# Tuning a nanobody against a DUF503 protein surface

A surface where a helix lies beside a β-strand poses a mixed chemical problem: a binder must satisfy backbone polar groups, cover nonpolar side chains and accommodate the charges between them. Here that surface, rich in acidic residues, belonged to a DUF503 domain-containing protein from an Armatimonadota bacterium.

Target sequence: MRPLPGRLLSRPVATVGVLELTFRLEGCRSLKAKRQVLRSLIDRLRHRYEVSVAELEHQDAWDLTTIGVAVISANATLVRRMLDDLVDYADGSTDAELIEVHTELFGAGD

Starting nanobody: QVQLQESGGGLVQAGESLRLSCAASGGTSSIKVMGWFRQAPGKEREFVASITLSRSLIYAMDFVKGRFTISRDNSKNTLYLQMNSLKPEDTAVYYCAARNSGKLDFFPPSWDYWGQGTQVTVSS

All structures and binding changes were computational predictions, not measurements. Residues were numbered sequentially along each chain, without an antibody numbering scheme.

In the starting model, binder I58 in CDR2 and framework residues A60 and D62 formed backbone hydrogen bonds with the target strand at I99, V101 and T103. CDR3 lay against the target helix bearing R80, D84 and V87. Each candidate was made from, and compared with, the best design so far, called the parent sequence.

## 1. L57->F/L104->Y

Binder L57 in CDR2 rested on target L98 and I99, and binder L104 in CDR3 on target V87. Making both aromatic was expected to reduce affinity greatly. No reliable binding arrangement emerged. The rings may have been too bulky, but neither mutation could be blamed individually.

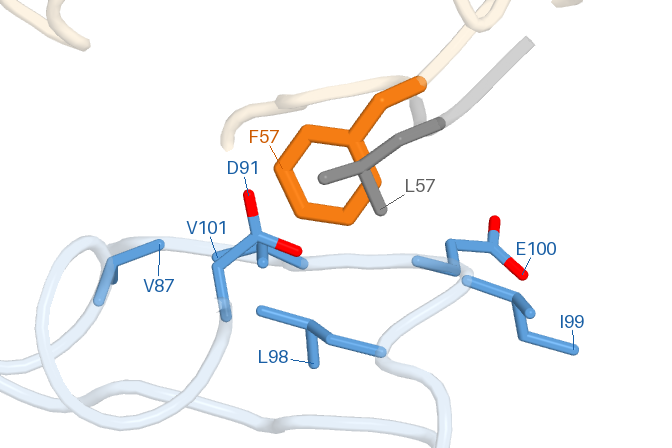
Binder L57->F near target L98, I99 and E100, with the old side chain gray, the new one orange and target residues blue. The close-ups each come from a single predicted structure, whose polar contacts are dashed; the text goes by what most predictions agree on, which may be fewer bonds.

## 2. L57->I

This mutation moved the branch point of binder L57, which contacted target L98 and I99, closer to the backbone. It was expected to enhance affinity, and the candidate became the parent sequence. Binder I57 retained only the target L98 contact, while binder Y59 gained one with target V87. A β-branched residue may have suited the extended backbone of this segment.

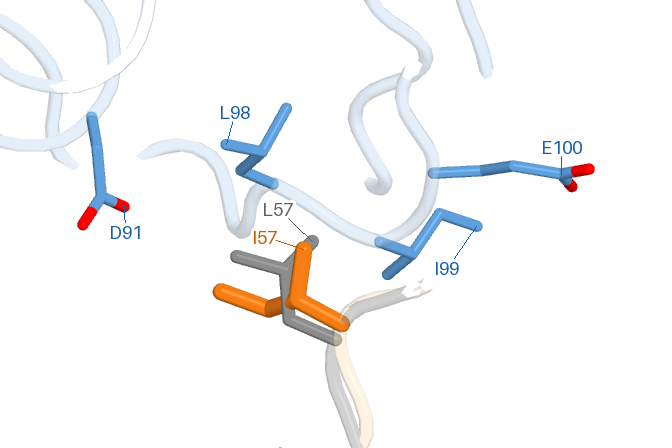
Binder L57->I beside target D91, L98, I99 and E100.

## 3. K103->R/F107->L

In CDR3, binder K103 grazed target D88, and binder F107 lay against target R80 and L105. Changing them to arginine and leucine was expected to reduce affinity, so the parent sequence stood. Binder R103 formed a salt bridge with target D88, but binder L107 scarcely reached target R80. The lost packing apparently outweighed the new ion pair.

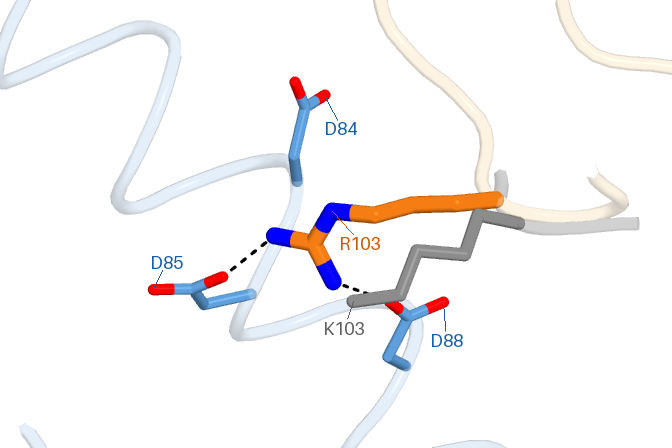
Binder K103->R with target D84, D85 and D88.

## 4. F107->L

Leucine alone replaced binder F107, the ring contacting target R80 and L105. This candidate was also expected to reduce affinity and was set aside. Binder L107 still met target R80 but no longer target L105, suggesting that the ring's longer reach mattered in this parent sequence.

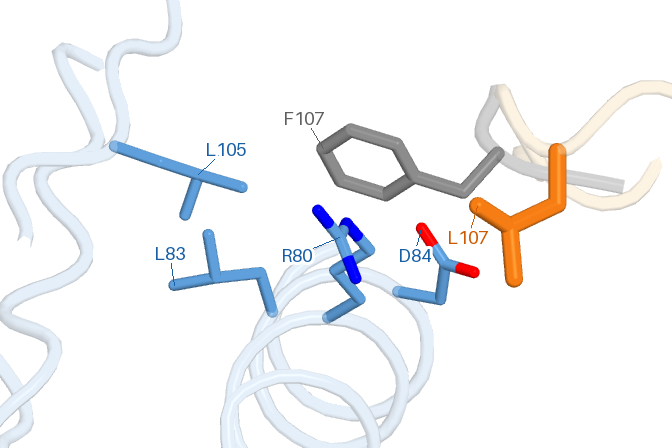
Binder F107->L among target R80, L83, D84 and L105.

## 5. Y59->W

Binder Y59 in CDR2, seated on target V87 and V101, was enlarged to tryptophan. Predicted affinity was essentially unchanged, and tyrosine was retained. The indole kept both valine contacts, added target D84 and T103, and hydrogen-bonded to that threonine. The extra contacts did not explain the neutral result.

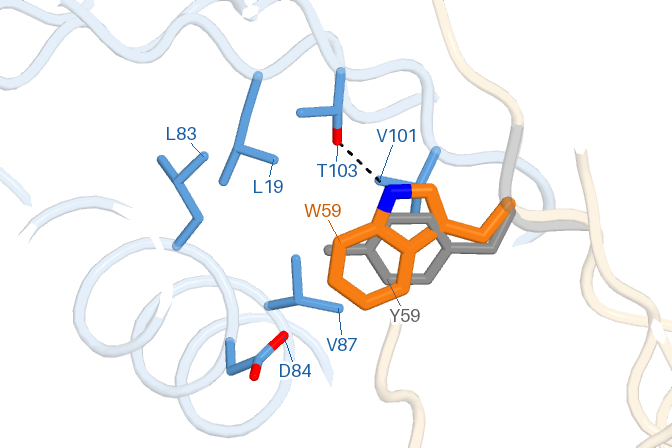
Binder Y59->W near target D84, V87, V101 and T103.

## 6. I57->W/D105->H

Tryptophan replaced binder I57, which touched target L98, and histidine replaced binder D105, a CDR3 carboxylate close to the like charge of target D84. Together they were expected to reduce affinity sharply and were discarded. The complex could not be modelled with confidence. Crowding by the indole may have masked any relief of charge repulsion, although histidine could also have fitted poorly.

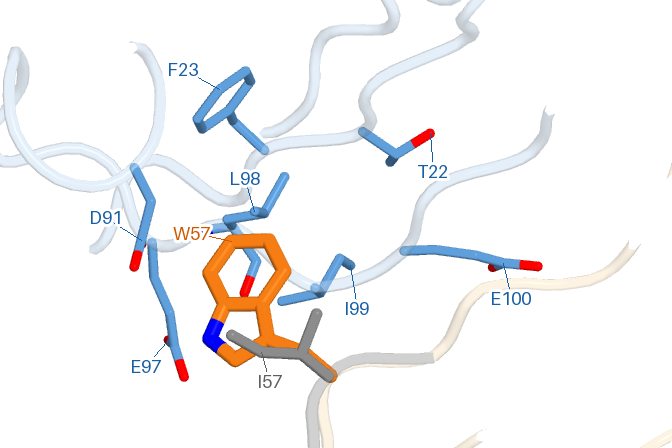
Binder I57->W, superimposed on the parent sequence's pose, near target E97, L98 and I99.

## 7. R55->N/Y59->F

Two CDR2 mutations removed the charge of binder R55, salt-bridged to target D91, and the hydroxyl of binder Y59, whose ring covered target V87 and V101. A large reduction in affinity was expected, and neither was kept. No dependable pose was found. Loss of the salt bridge was a plausible cause, but it was never tested alone.

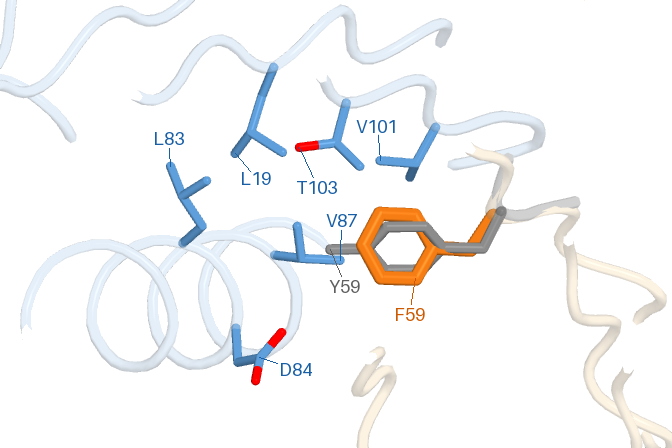
Binder Y59->F with target D84, V87, V101 and T103.

## 8. I57->Y/F107->Y

Tyrosine was placed at both binder I57, next to target L98, and binder F107, next to target R80 and L105. The pair was expected to reduce affinity substantially, leaving the parent sequence in place. With the binder's placement uncertain, no new contacts could be assigned. Extra bulk in CDR2 or a poorly accommodated hydroxyl in CDR3 might have been responsible.

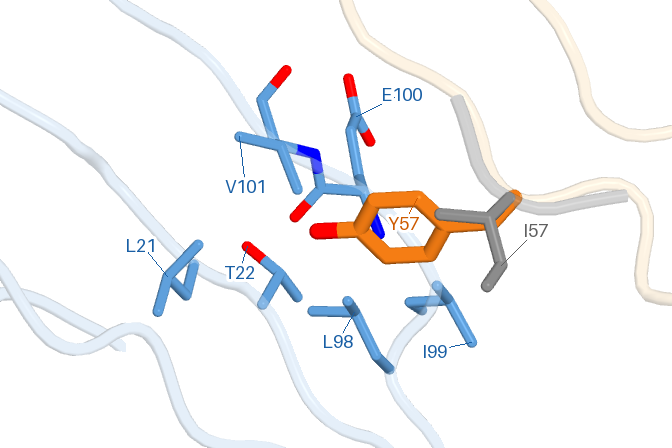
Binder I57->Y, overlaid on the parent sequence's pose, beside target L98, I99, E100 and V101.

## 9. I57->N/F107->V

Binder I57, on target L98, became polar asparagine, while binder F107, on target R80 and L105, shrank to valine. Expected affinity fell steeply, and the candidate was dropped. It gave no trustworthy model of the complex. Both mutations removed nonpolar surface, which may have weakened packing at two places at once.

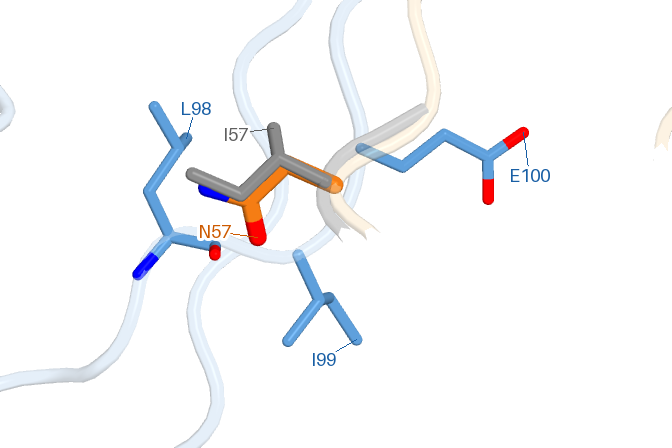
Binder I57->N, placed in the parent sequence's pose, with target L98, I99 and E100.

## 10. I58->T

Binder I58 paired its backbone with target I99 and V101 and laid its side chain against target E100. Threonine there was expected to reduce affinity and was not adopted. Of those interactions, only the hydrogen bond to target V101 survived, although binder K103 gained contact with target D84. Since both side chains are β-branched, isoleucine's larger nonpolar surface probably helped hold the strands together.

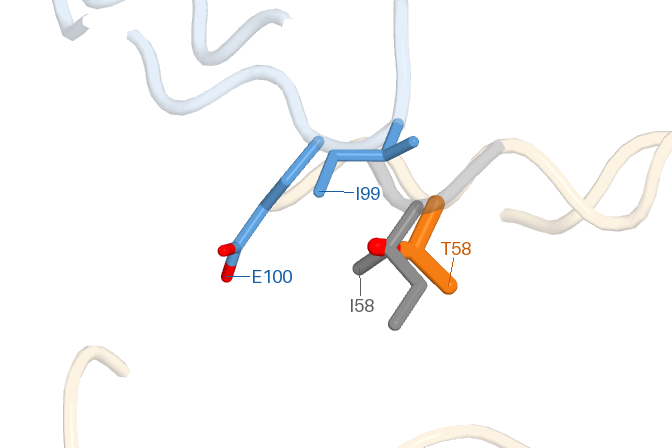
Binder I58->T beside target I99 and E100.

## 11. Y59->W/D105->S

This candidate enlarged binder Y59, over target V87 and V101, and removed the charge of binder D105, near target D84. The combination was expected to enhance affinity greatly and became the parent sequence.

Binder S105 hydrogen-bonded to target D84. Binder W59 covered target V87, V101 and T103, with a hydrogen bond to the last. Elsewhere, binder I57, M61 and K103 gained contacts with target I99, L105 and D88, respectively. Binder I58 lost its packing against target E100, and binder D62 no longer lay near target E20. Because tryptophan alone had been neutral, exchanging charge repulsion for a hydrogen bond was the likely driver, though the two mutations may have cooperated.

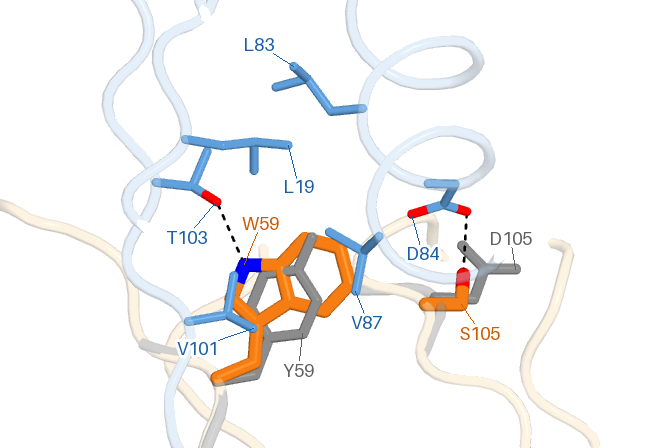
Binder Y59->W/D105->S with target D84, V87, V101 and T103.

## 12. L104->I/F106->Y

Binder L104, on target V87, became isoleucine. Binder F106, which nestled among target R80, L83, D84 and T103 and made a backbone hydrogen bond to that aspartate, became tyrosine. These mutations were expected to reduce affinity severely and were not kept. Binder I104 left target V87 and only brushed target D84, while binder Y106 retained just target R80 and L83. Binder W59 gained contact with target D84. Altered branching, the added hydroxyl or both may have unseated a closely fitted loop.

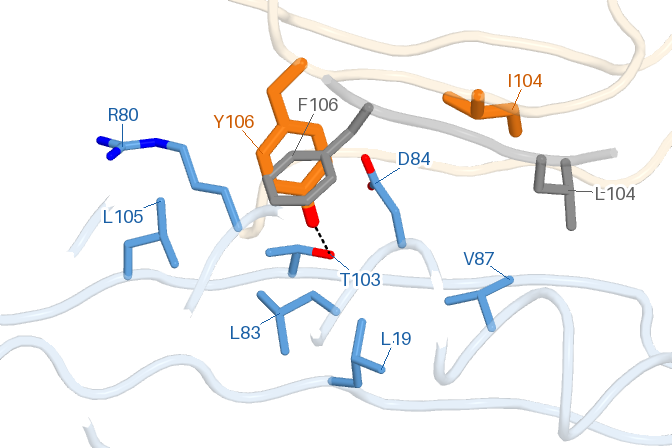
Binder L104->I/F106->Y among target R80, L83, D84, V87 and T103.

## 13. K103->R/F107->L

The mutations of candidate 3 were applied to the current parent sequence, in which binder K103 touched target D88 and binder F107 lay on target T77 and R81. This time they were expected to enhance affinity, and both were carried forward.

Binder R103 added a salt bridge to its contact with target D88, and binder L107 settled against target R80, R81 and D84. Binder L104 also reached target D91, while binder F106 lost target T103. The reversal suggested that binder W59 and S105 had shifted CDR3 along the helix into a position where leucine fitted. The two new mutations' separate contributions remained unresolved.

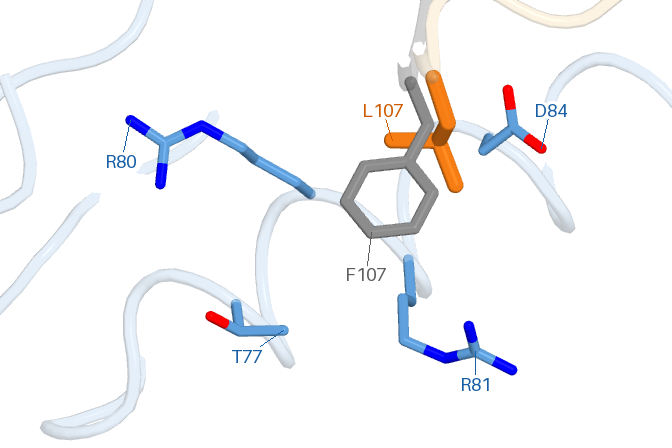
Binder F107->L near target T77, R80, R81 and D84.

## 14. S105->L

Leucine replaced binder S105, a hydrogen-bond partner of target D84. On its own, this mutation was expected to reduce affinity greatly, so serine stayed. The leucine touched target D84 without the hydrogen bond, and binder I57 and L104 lost their respective contacts with target I99 and D91. Covering a carboxylate with a larger, nonpolar group probably carried a desolvation cost and disturbed the surrounding fit.

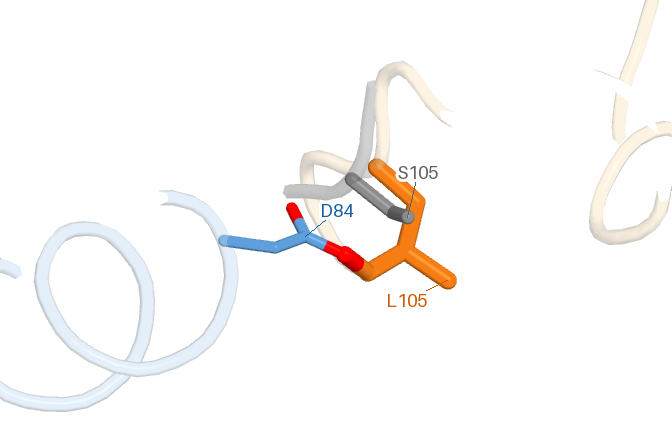
Binder S105->L beside target D84.

## 15. L107->D

Binder L107, lying against target R80, R81 and D84, was changed to aspartate. The added charge was expected to reduce affinity, and the parent sequence was retained. Binder D107 lost that packing and sat near the like charge of target D84. Despite the two nearby target arginines, the position appeared to favor nonpolar contact over an acid.

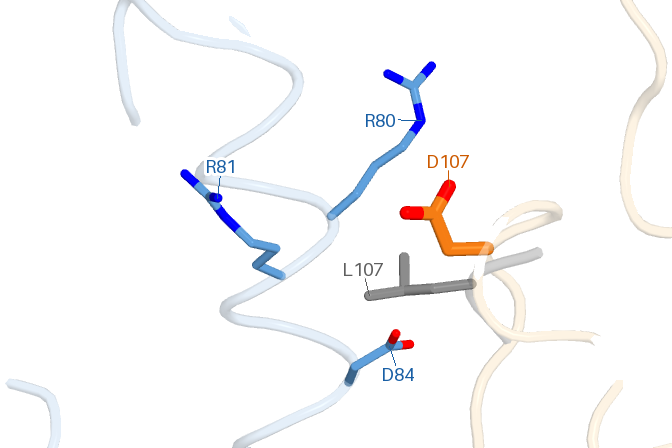
Binder L107->D with target R80, R81 and D84.

## 16. I57->Y/I58->W

Aromatic residues replaced binder I57, on target L98 and I99, and binder I58, backbone-paired with target I99 and V101. A steep loss of affinity was expected, and the candidate was discarded. Modelling produced no convincing pose. Two adjacent large rings may have obstructed strand pairing.

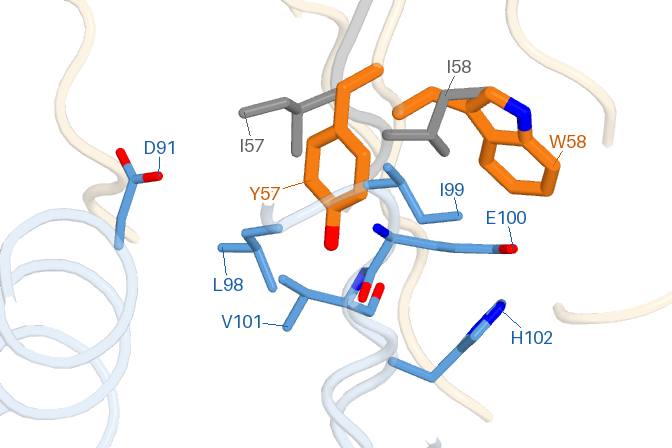
Binder I57->Y/I58->W, superimposed on the parent sequence's pose, along target L98, I99, E100 and V101.

## 17. W59->Y/L107->F

Two positions reverted to their starting residues. Binder W59 had covered target V87 and V101 and hydrogen-bonded to target T103, while binder L107 had contacted target R80, R81 and D84. The double reversion was expected to reduce affinity strongly and was not adopted.

Binder Y59 packed in the same place without the hydrogen bond, and binder F107 made only glancing contact with target R80 and D84. Binder F106 lost both its packing and its backbone hydrogen bond with target D84. A new salt bridge from binder R103 to target D85 evidently did not compensate. The loop seemed to have shifted, although neither reversion was isolated.

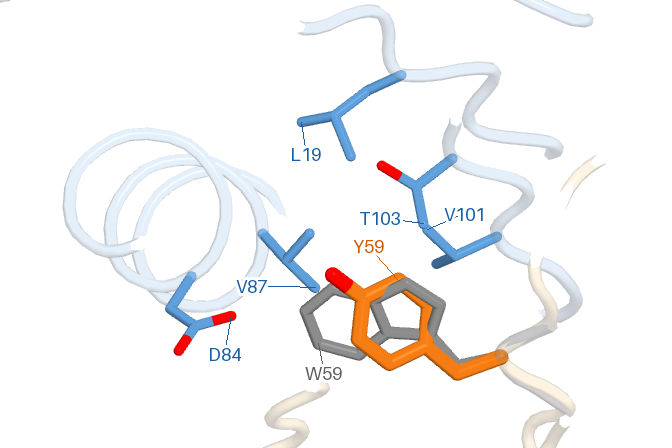
Binder W59->Y near target D84, V87, V101 and T103.

## The final design and what the target favored

Candidate 13 was the best design overall, carrying L57->I/Y59->W/K103->R/D105->S/F107->L. Its interface was modelled with confidence, and its mutations together were expected to enhance affinity greatly over the starting nanobody.

Final nanobody: QVQLQESGGGLVQAGESLRLSCAASGGTSSIKVMGWFRQAPGKEREFVASITLSRSIIWAMDFVKGRFTISRDNSKNTLYLQMNSLKPEDTAVYYCAARNSGRLSFLPPSWDYWGQGTQVTVSS

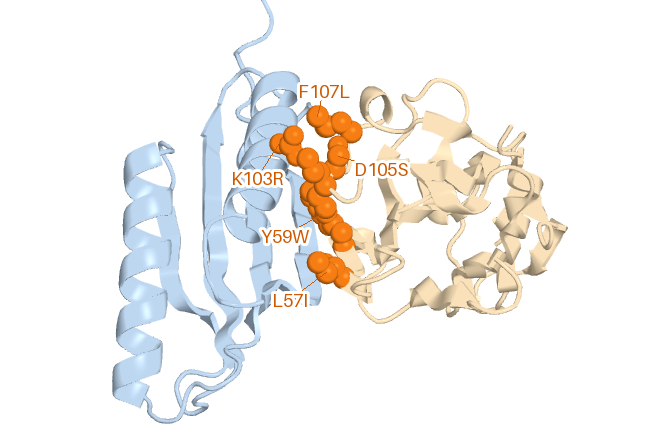
The whole final complex, with the target pale blue, the binder pale orange and side chains that differ from the start as orange spheres.

Along the target strand, the predictions favored backbone pairing through binder I58, A60 and D62, supported by nonpolar side chains. Isoleucine was preferred at binder positions 57 and 58, and binder M61 covered target T103 and L105. Binder W59 spanned helix and strand, although it offered no gain while binder D105 remained.

Along the helix, the favored design gave three target aspartates complementary partners: binder R55 for D91, binder R103 for D88, and a small neutral hydrogen-bond donor, binder S105, for D84. Binder L104, F106 and L107 supplied the surrounding packing, with the R103/L107 pair helping only after W59 and S105 were present.

The predictions disfavored an acid near target D84, leucine at binder position 105 and threonine at binder position 58. Candidates with an aromatic residue or asparagine at binder position 57, without binder R55, or with altered binder L104 and F106 also fared poorly, though those warnings all came from paired mutations.